Scientist: The target is Aurora kinase from Digenea: MNQVQREIEIQSHLKHPNIVRMYSYFYDTKRIYLVLEYVPRGELSKDITRFGRFGDNRAATYVYQLSKALSYCHQNDVIHRDIKPENILLGTRGEVKIADFGSAVHLPASRRMTTFGTLNYLAPEMFHLECVHDHRVDIWSLGILTFEMLTGYLPFDGKNYQEISEKIQTADVLYPDVLDLGAIKLITNMLKKLSSQRVSLSEIDNYDWIKMHAEFSISQCTAALQDWENASNQNSTCPSSSSYDCSSTFVNTFLND

The starting minibinder is: MRRTAEDIPASAARGEDLGDDDDVEILSVEPDPNNPDDEDRVVVHVRNPRGRPKFVTVIRLPR

Backbone model:
Amino acid sequence: MNQVQREIEIQSHLKHPNIVRMYSYFYDTKRIYLVLEYVPRGELSKDITRFGRFGDNRAATYVYQLSKALSYCHQNDVIHRDIKPENILLGTRGEVKIADFGSAVHLPASRRMTTFGTLNYLAPEMFHLECVHDHRVDIWSLGILTFEMLTGYLPFDGKNYQEISEKIQTADVLYPDVLDLGAIKLITNMLKKLSSQRVSLSEIDNYDWIKMHAEFSISQCTAALQDWENASNQNSTCPSSSSYDCSSTFVNTFLND
Amino acid sequence: MRRTAEDIPASAARGEDLGDDDDVEILSVEPDPNNPDDEDRVVVHVRNPRGRPKFVTVIRLPR
């Protein structure tokens, strides 16, 4: 079964408010056409770039929604394997939706990916020759995404494959001073090098950071969306250097040079 | 099963919100506003017989 056929087979059967719906597909001699739910506000990656980083309320809300969507996938024996901001779309009600099941696979089949996309989100076990893994790779990627939403940068980054791979396999995360301690606790428990030690998706709701900051209903998310859109002057990618009291000076220095 | 661009709305509605029992009317086809330079990605405005008009994304992939 090729990657596109697997994508169709998997995504066509998933029905969840935080997953992009596949309505149909068709094909001609050269191409396959996927008919998908239109998600108007585009990729999360563009909003991270636009705002620089998110506050706890927005980030915790997205982590909550993604944990529910991924739990649904895992209950249906689906591992996404490519959770990253480019594959998360923004709806009009303050919700997020998981897209792009092109790397997805059915559990329990251990299956080597034919191509790795963005390396920075891959769990340590994905770099082993046999690439034996399970659903917990999605928990790791959610941890990387959570860090990125709160900081505006990736916890494991470098010039090339080898440097990034070595950092991921060491799994030492350096947290900036500004992060909420509750967020640090959750991210640390998602970014365990040993997959068996990672927090389960069902436990995420029990974290104080989620309880304190997340919006749990669609009506609350819709109400919060206006505030999130208005926060651009406080959390933009390139704030004025006059915000020297911001411990994110690396981002400010980089963009103000 | 081989389909054409004219079948997009009908096939999109197999037991779903787009009205799988009747022809869906195509109202417009535009570049995706979030990916305006991607020729393989369009947003289609459709109207099904049972519901409100909807927008769908159509992605074209090599076979």
């Amino acid at each position: 079964m090729n990657q596109v056929q697997r994508e169709i087979e998997i995504q066509s059967h998933l029905k969840h408010p935080n997953i992009v719906r596949m309505y149909s597909y068709f094909y001609d001699t050269k191409r396959i056409y996927l008919v998908l739910e239109y998600v108007p506000r585009g990729e999360l990656s563009k909003d991270i770039t636009r705002f620089g980083r998110f506050g706890d309320n927005r980030a915790a809300t997205y982590v909550y929604q993604l944990s529910k969507a991924l739990s649904y996938c895992h209950q249906n024996d689906v591992i996404h394997r490519d959770i990253k901001p480019e594959n998360i779309l923004l709806g009009t009600r303050g919700e997020v939706k998981i897209a792009d099941f092109g790397s997805a696979v059915h559990l329990p089949a251990s299956r080597r990916m034919t191509t790795f996309g963005t390396l920075n989100y891959l769990a340590p076990e994905m770099f082993h020759l046999e690439c034996v893994h399970d659903h917990r790779v999605d928990i790791w990627s959610l941890g990387i995404l959570t860090f990125e939403m709160l900081t505006g940068y990736l916890p494991f980054d470098g010039k090339n494959y080898q440097e990034i791979s070595e950092k991921i396999q060491t799994a030492d995360v350096l947290y900036p001073d500004v992060l909420d301690l509750g967020a640090i606790k959750l991210i640390t428990n998602m970014l365990k090098k040993l997959s068996s030690q990672r927090v389960s998706l069902s436990e995420i709701d029990n974290y104080d950071w989620i309880k304190m900051h997340a919006e749990f209903s669609i009506s609350q998310c819709t109400a919060a969306l206006q505030d999130w859109e208005n926060a651009s002057n406080q959390n933009s990618t390139c704030p004025s250097s006059s915000s020297y009291d911001c411990s994110s000076t690396f981002v400010n220095t980089f963009l103000n040079d | 099963m081989r389909r054409t661009a004219e079948d997009i709305p009908a096939s999109a509605a197999r037991g779903e919100d787009l009205g799988d029992d009747d022809d869906v009317e195509i109202l417009s086809v535009e570049p995706d506003p979030n990916n305006p330079d991607d020729e393989d990605r369009v947003v289609v405005h459709v109207r099904n017989p049972r519901g409100r008009p909807k927008f769908v994304t159509v992605i074209r992939l090599p076979r």

All structures and outcomes here are model-based predictions, untested by experiment.

The first variant has glutamate in place of Ala12 and glutamine in place of Leu61. Ala12, in a binder loop, grazes target Tyr23 and Ser24. Leu61, in the binder's third strand, rests against target Val4 and Leu34. Is this a weaker or stronger partner?

Colleague: Apparently neither, by prediction, so the starting design remains the template. Gln61 loses that packing but keeps a backbone hydrogen bond to target Ile32, which may help hold the strand. Glu12 only brushes target Tyr23.

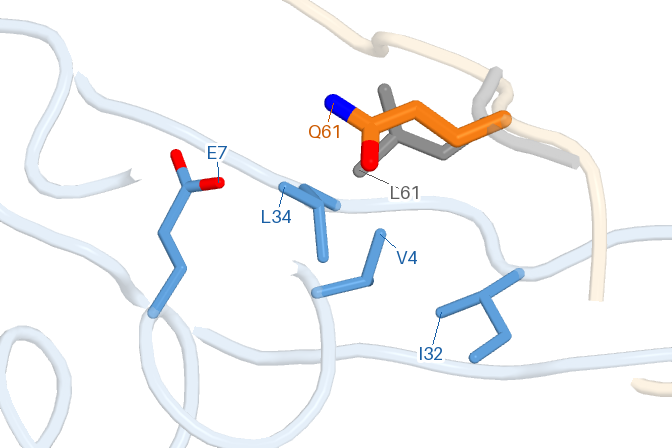
Glutamine (orange) in place of Leu61 (gray), with target Val4, Glu7, Ile32 and Leu34 in blue. Throughout, dashed lines are the polar contacts of just the one model drawn; a bond that most other predictions lack is treated as absent in the text.

Scientist: Loop residue Pro33 skims target Tyr38, and third-strand Thr57 pairs backbones with target Leu36. How would you characterise the impact of phenylalanine in place of Pro33 and arginine in place of Thr57?

Colleague: The modelled bound state is destabilised. The binder sits differently, with Phe33 making no lasting contact. Arg57 forms a salt bridge with target Glu7 and pairs with target Leu34 instead. Disturbed strand pairing may be responsible, though neither substitution is isolated.

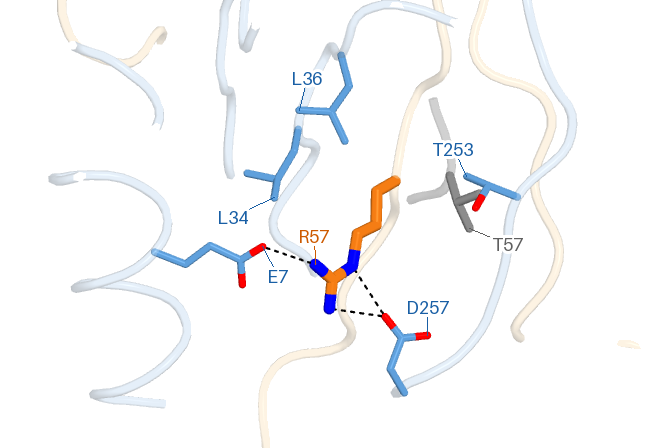
Arginine in place of Thr57, with target Glu7, Leu34 and Leu36.

Scientist: Back to the leucine lying against target Val4 and Leu34. With lysine in place of Leu61, does the binder bind more or less avidly?

Colleague: More avidly, the predictions suggest, and this becomes the template. Lys61 keeps the packing and backbone bond and adds a salt bridge to target Glu7. Its hydrocarbon stem probably stands in for leucine while its charged tip reaches the acid. Elsewhere, binder Glu16 and Leu18 loosen from target Arg21 and Tyr23.

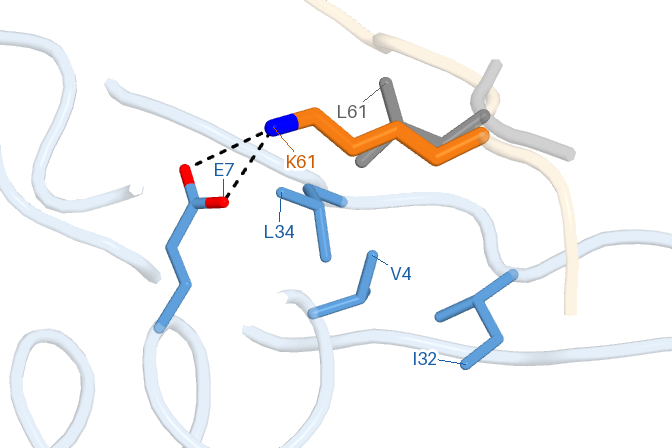
Lysine in place of Leu61, with target Val4, Glu7, Ile32 and Leu34.

Scientist: Evaluate leucine in place of Ala13, a loop residue without steady target contact: better binder, worse binder, or equivalent?

Colleague: Equivalent, as computed, so the template stays. Leu13 reaches target Val35 and the shifted binder gains contacts with target Phe26 and Tyr23. Why these bring no benefit is unclear.

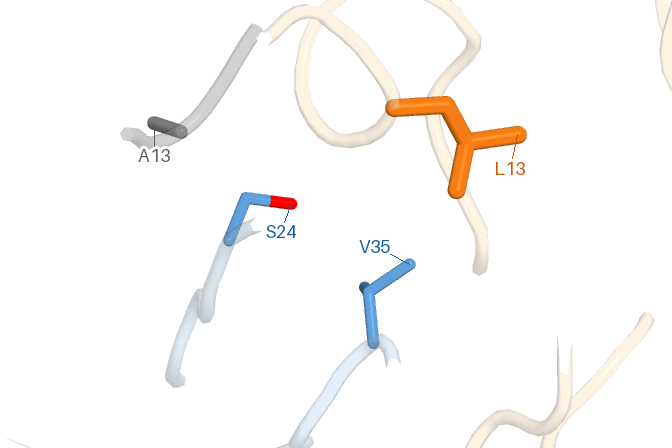
Leucine in place of Ala13, with target Ser24 and Val35.

Scientist: Loop residues Ile8 and Leu18 lightly touch target Tyr25 and Tyr23, respectively. Is a variant with tyrosine in place of Ile8 and arginine in place of Leu18 a weaker or stronger partner?

Colleague: Neither, the model suggests. The pose shifts, Tyr8 meets target Tyr33, and binder Pro9 and Ala12 settle against target Phe26, while Arg18 finds no stable partner. Gains and losses may cancel.

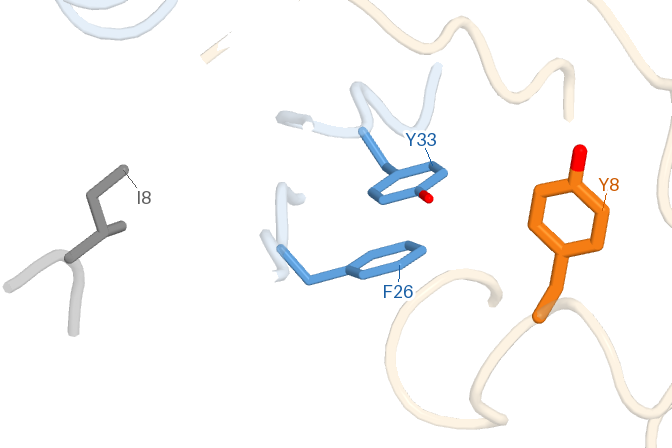
Tyrosine in place of Ile8, with target Phe26 and Tyr33.

Scientist: Loop residue Asn34 hydrogen-bonds to the backbone of target Pro40 and lies against Gly42. How is the bound state affected by tyrosine in place of Asn34, plus glutamine in place of Leu18, beside target Tyr23?

Colleague: It is predicted to be destabilised. In a shifted pose, Tyr34 covers target Pro40, Arg41 and Gly42 but loses the Pro40 hydrogen bond, and Gln18 merely grazes target Tyr23 and Ser24. The lost bond may matter, but either substitution could be responsible.

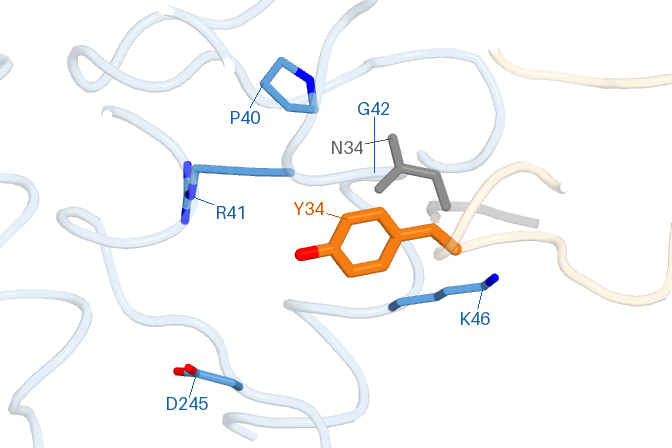
Tyrosine in place of Asn34, with target Pro40, Arg41, Gly42 and Lys46.

Scientist: With tryptophan in place of Thr57, the backbone partner of target Leu36, is binding more or less avid?

Colleague: Less avid, in the model. Trp57 keeps the backbone bond and presses against target Leu36, Tyr38 and Leu89, yet the binder shifts. Perhaps the bulky ring fits only at the expense of the strand's seating.

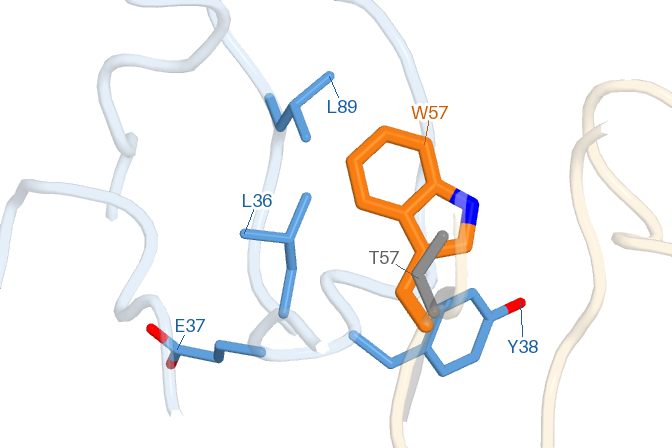
Tryptophan in place of Thr57, with target Leu36, Tyr38 and Leu89.

Scientist: In the binder's loop, Ala5 brushes target Tyr27 and Asp17 forms a salt bridge with target Arg21. Evaluate arginine in place of Ala5 with serine in place of Asp17: better, worse, or equivalent?

Colleague: Equivalent, by prediction. Arg5 holds no contact and Ser17 gives up the bridge, but the pose shifts and binder Leu18 settles against target Tyr23, possibly compensating.

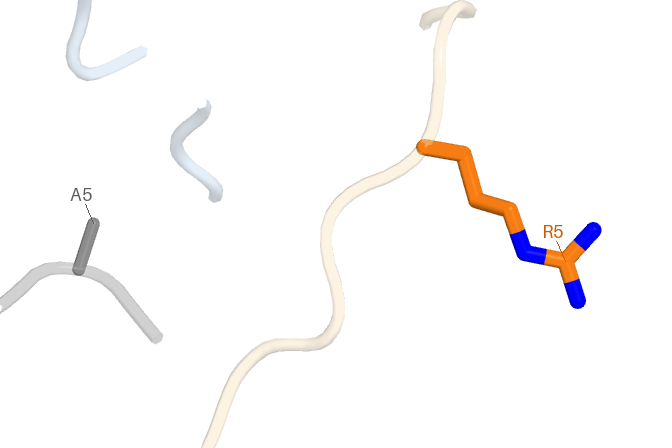
Arginine in place of Ala5, with no target residue near enough to draw.

Scientist: Binder Thr57 pairs with target Leu36, while terminal Arg63 lies against target Tyr27, Lys30, Arg31 and Ile32 and bonds to the Asp28 and Lys30 backbones. Does methionine in place of Thr57, with serine in place of Arg63, make a weaker or stronger partner?

Colleague: Far weaker, it appears from the predictions. Ser63 has no steady contact, and Met57 moves to target Phe26 and Tyr33. Both position 57 and binder Ile59 lose their backbone bonds. The strand pairing seems to come apart, though the two substitutions' shares cannot be separated.

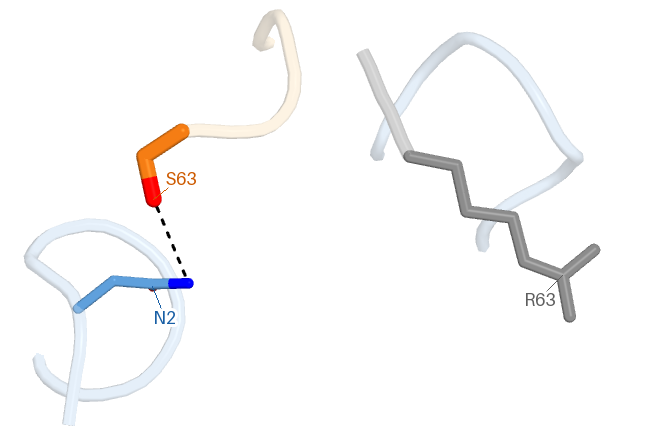
Serine in place of Arg63, with target Asn2.

Scientist: Third-strand Ile59 pairs backbones with target Leu34 and leans on Leu36. How would you characterise the impact of valine in place of Ile59?

Colleague: The computed bound state is about as stable. Val59 loses the Leu36 packing but keeps the backbone bond, probably because valine, also beta-branched, suits a strand.

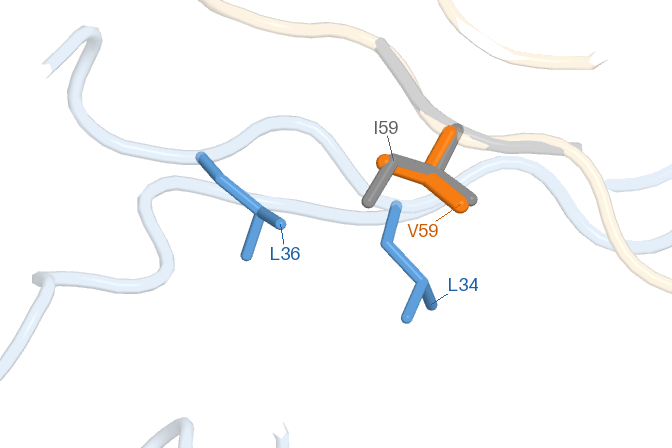
Valine in place of Ile59, with target Leu34 and Leu36.

Scientist: With glutamine in place of Lys61, which contacts target Val4, Leu34 and Glu7, does the binder bind more or less avidly?

Colleague: Less avidly, as modelled. Gln61 keeps its contacts with target Val4 and Ile32 but loses the Leu34 packing and Glu7 salt bridge, and the pose shifts. Glutamine is uncharged, which supports the idea that lysine's advantage comes from its charge.

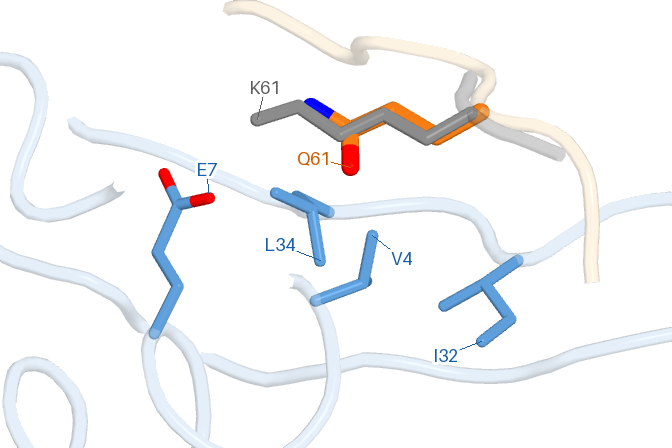
Glutamine in place of Lys61, with target Val4, Glu7, Ile32 and Leu34.

Scientist: Evaluate isoleucine in place of Arg3, a loop residue with no lasting target contact: better, worse, or equivalent?

Colleague: A better binder, by prediction, and the new template. Ile3 nestles against target Tyr33. Binder Pro9 and Ala12 move onto target Phe26, and Ala12 gains a backbone bond to target Ser24, although binder Asn34 loses one to target Lys46. A hydrophobic side chain against the aromatic ring plausibly anchors the loop.

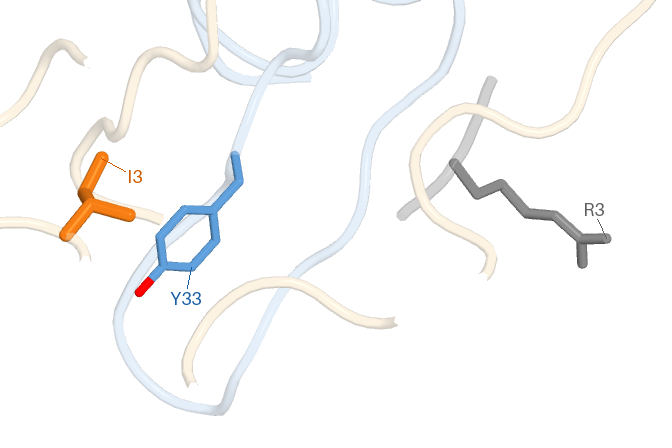
Isoleucine in place of Arg3, with target Tyr33.

Scientist: Is the variant with serine in place of Asn34, which contacts target Pro40 and Gly42, a weaker or stronger partner?

Colleague: Apparently neither, in the model. Ser34 loses both contacts but regains the backbone bond to target Lys46, perhaps an even trade. So the Pro40 bond seems dispensable here.

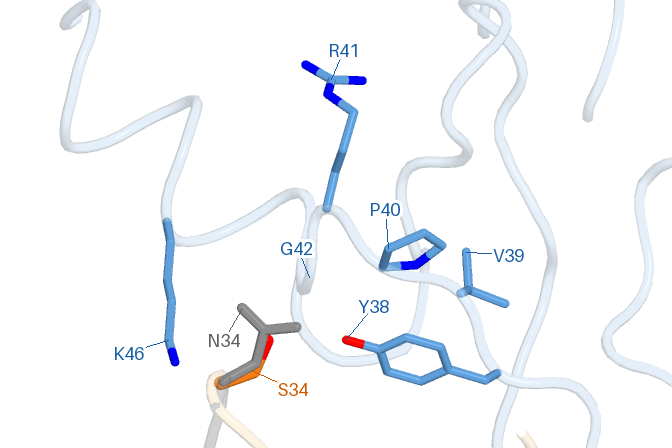
Serine in place of Asn34, with target Pro40, Gly42 and Lys46.

Scientist: Loop residue Asp40 has no steady partner on the target. What does glutamate in place of Asp40 do to the bound state?

Colleague: Its predicted stability is essentially unaltered. Binder Asn34 recovers its bond to target Lys46, but Glu40 keeps the same charge and stays unengaged, which probably explains the tie.

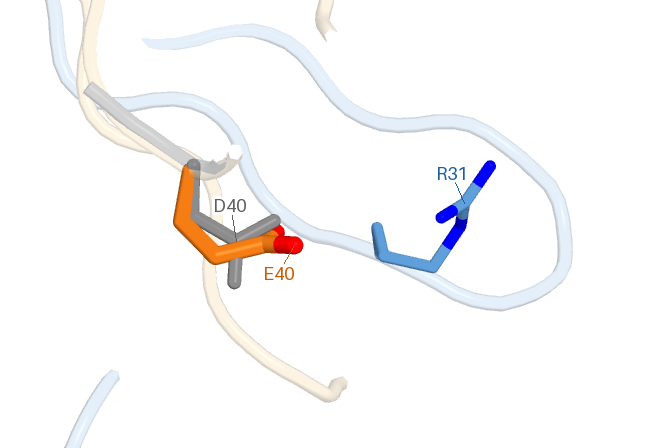
Glutamate in place of Asp40, with target Arg31.

Scientist: Binder Ala13 now grazes target Ser24, while Asp17 bridges to target Arg21 and touches Tyr23. With leucine in place of Ala13 and isoleucine in place of Asp17, is binding more or less avid?

Colleague: More avid, the predictions indicate, and both enter the template. Ile17 lies against target Tyr23, while Leu13 only skims target Val35. Binder Leu18 leaves that tyrosine, and binder Glu16 joins it and takes over the Arg21 bridge. Ring and charge may each now have a suitable partner. Leu13 alone is neutral on an earlier template, which hints at Ile17 without isolating it.

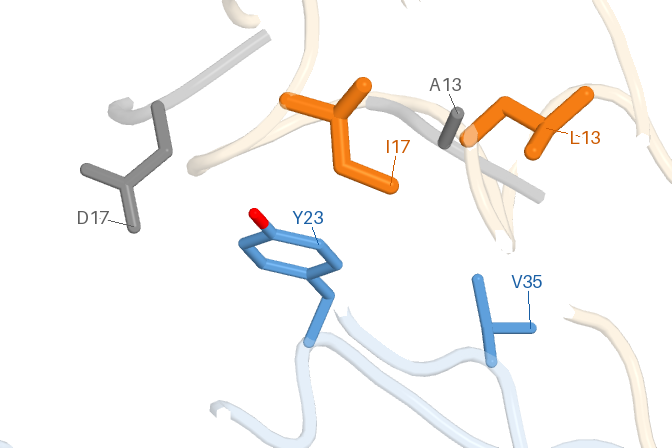
Isoleucine in place of Asp17 and leucine in place of Ala13, with target Tyr23 and Val35.

Scientist: Binder Ile3 contacts target Tyr33, and Glu16 engages target Arg21 and Tyr23. Evaluate lysine in place of Ile3 with aspartate in place of Glu16: better, worse, or equivalent?

Colleague: A far worse binder, as computed. Lys3 scarcely reaches target Asp28 and Tyr33, and Asp16 holds no contact. Aspartate may be too short and lysine too polar, but either could dominate.

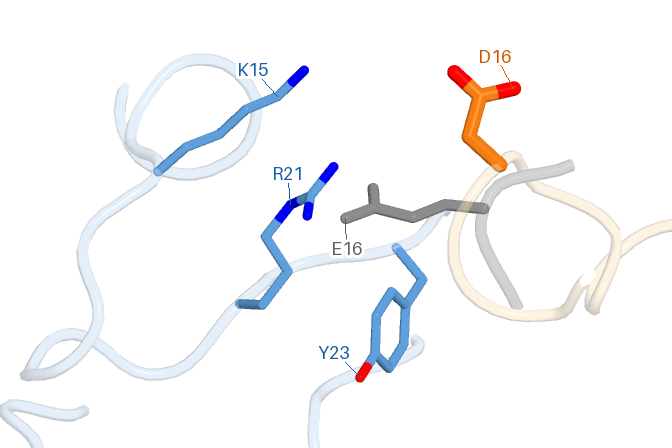
Aspartate in place of Glu16, with target Lys15, Arg21 and Tyr23.

Scientist: Third-strand Arg60 lies against target Tyr33 and the like-charged Arg31. Does glutamate in place of Arg60, with glutamine in place of Glu16, the partner of target Arg21, make a weaker or stronger binder?

Colleague: Weaker, it appears from the model. Glu60 forms a salt bridge with target Arg31, but Gln16 loses the one with Arg21. Binder Arg2 also approaches target Arg31, and binder Arg63 leaves target Tyr27. These costs may outweigh the new bridge; Glu60's own effect is unknown.

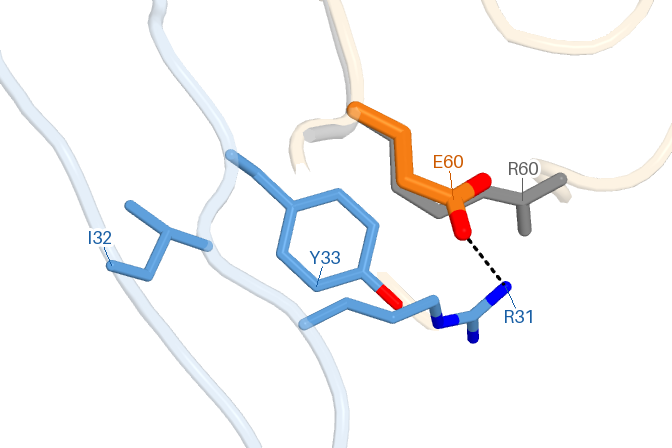
Glutamate in place of Arg60, with target Arg31, Ile32 and Tyr33.

Scientist: How would you characterise the impact of glutamate in place of Pro53, a loop residue lacking steady target contact?

Colleague: The modelled bound state is about as stable. Binder Glu16 loses its packing against target Arg21, but Glu53 makes no lasting contact, so its charge probably matters little.

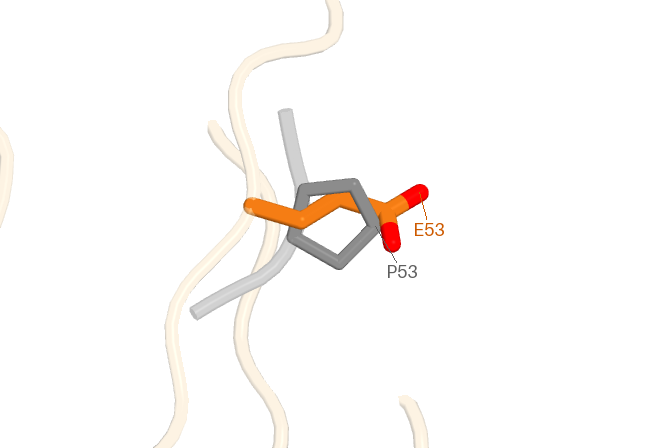
Glutamate in place of Pro53, with no target residue near enough to draw.

Scientist: Which design ranks highest overall?

Colleague: The template carrying Ile3, Leu13, Ile17 and Lys61. It is predicted to bind far better than the start, with a confidently modelled interface: MRITAEDIPASALRGEILGDDDDVEILSVEPDPNNPDDEDRVVVHVRNPRGRPKFVTVIRKPR

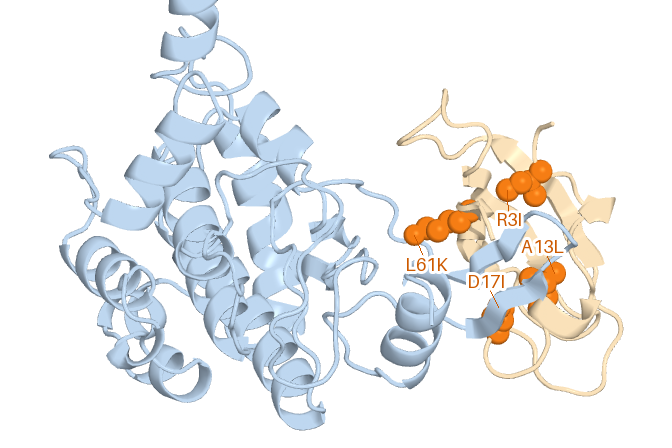
The final complex, with the target pale blue, the binder pale orange and substituted side chains as orange spheres.

Scientist: What does this target want from a binder?

Colleague: The predictions favour a strand whose positions 57, 59 and 61 pair backbones with target Leu36, Leu34 and Ile32. They prefer compact threonine at 57, accept isoleucine or valine at 59, and reward lysine at 61, which both packs and reaches target Glu7. The best design also retains Arg63 against the target's Asp28 loop.

In the binder's first loop, they favour hydrophobic side chains at 3 and probably 17, against target Tyr33 and Tyr23, and glutamate at 16 for target Arg21. Elsewhere, position 34 accepts small polar asparagine or serine.

They argue against bulk at 57, even when it adds contacts, and against losing the charge at 61. Less certainly, because the evidence comes from paired substitutions, they disfavour lysine at 3, a shorter or neutral residue at 16, tyrosine at 34 and serine at 63.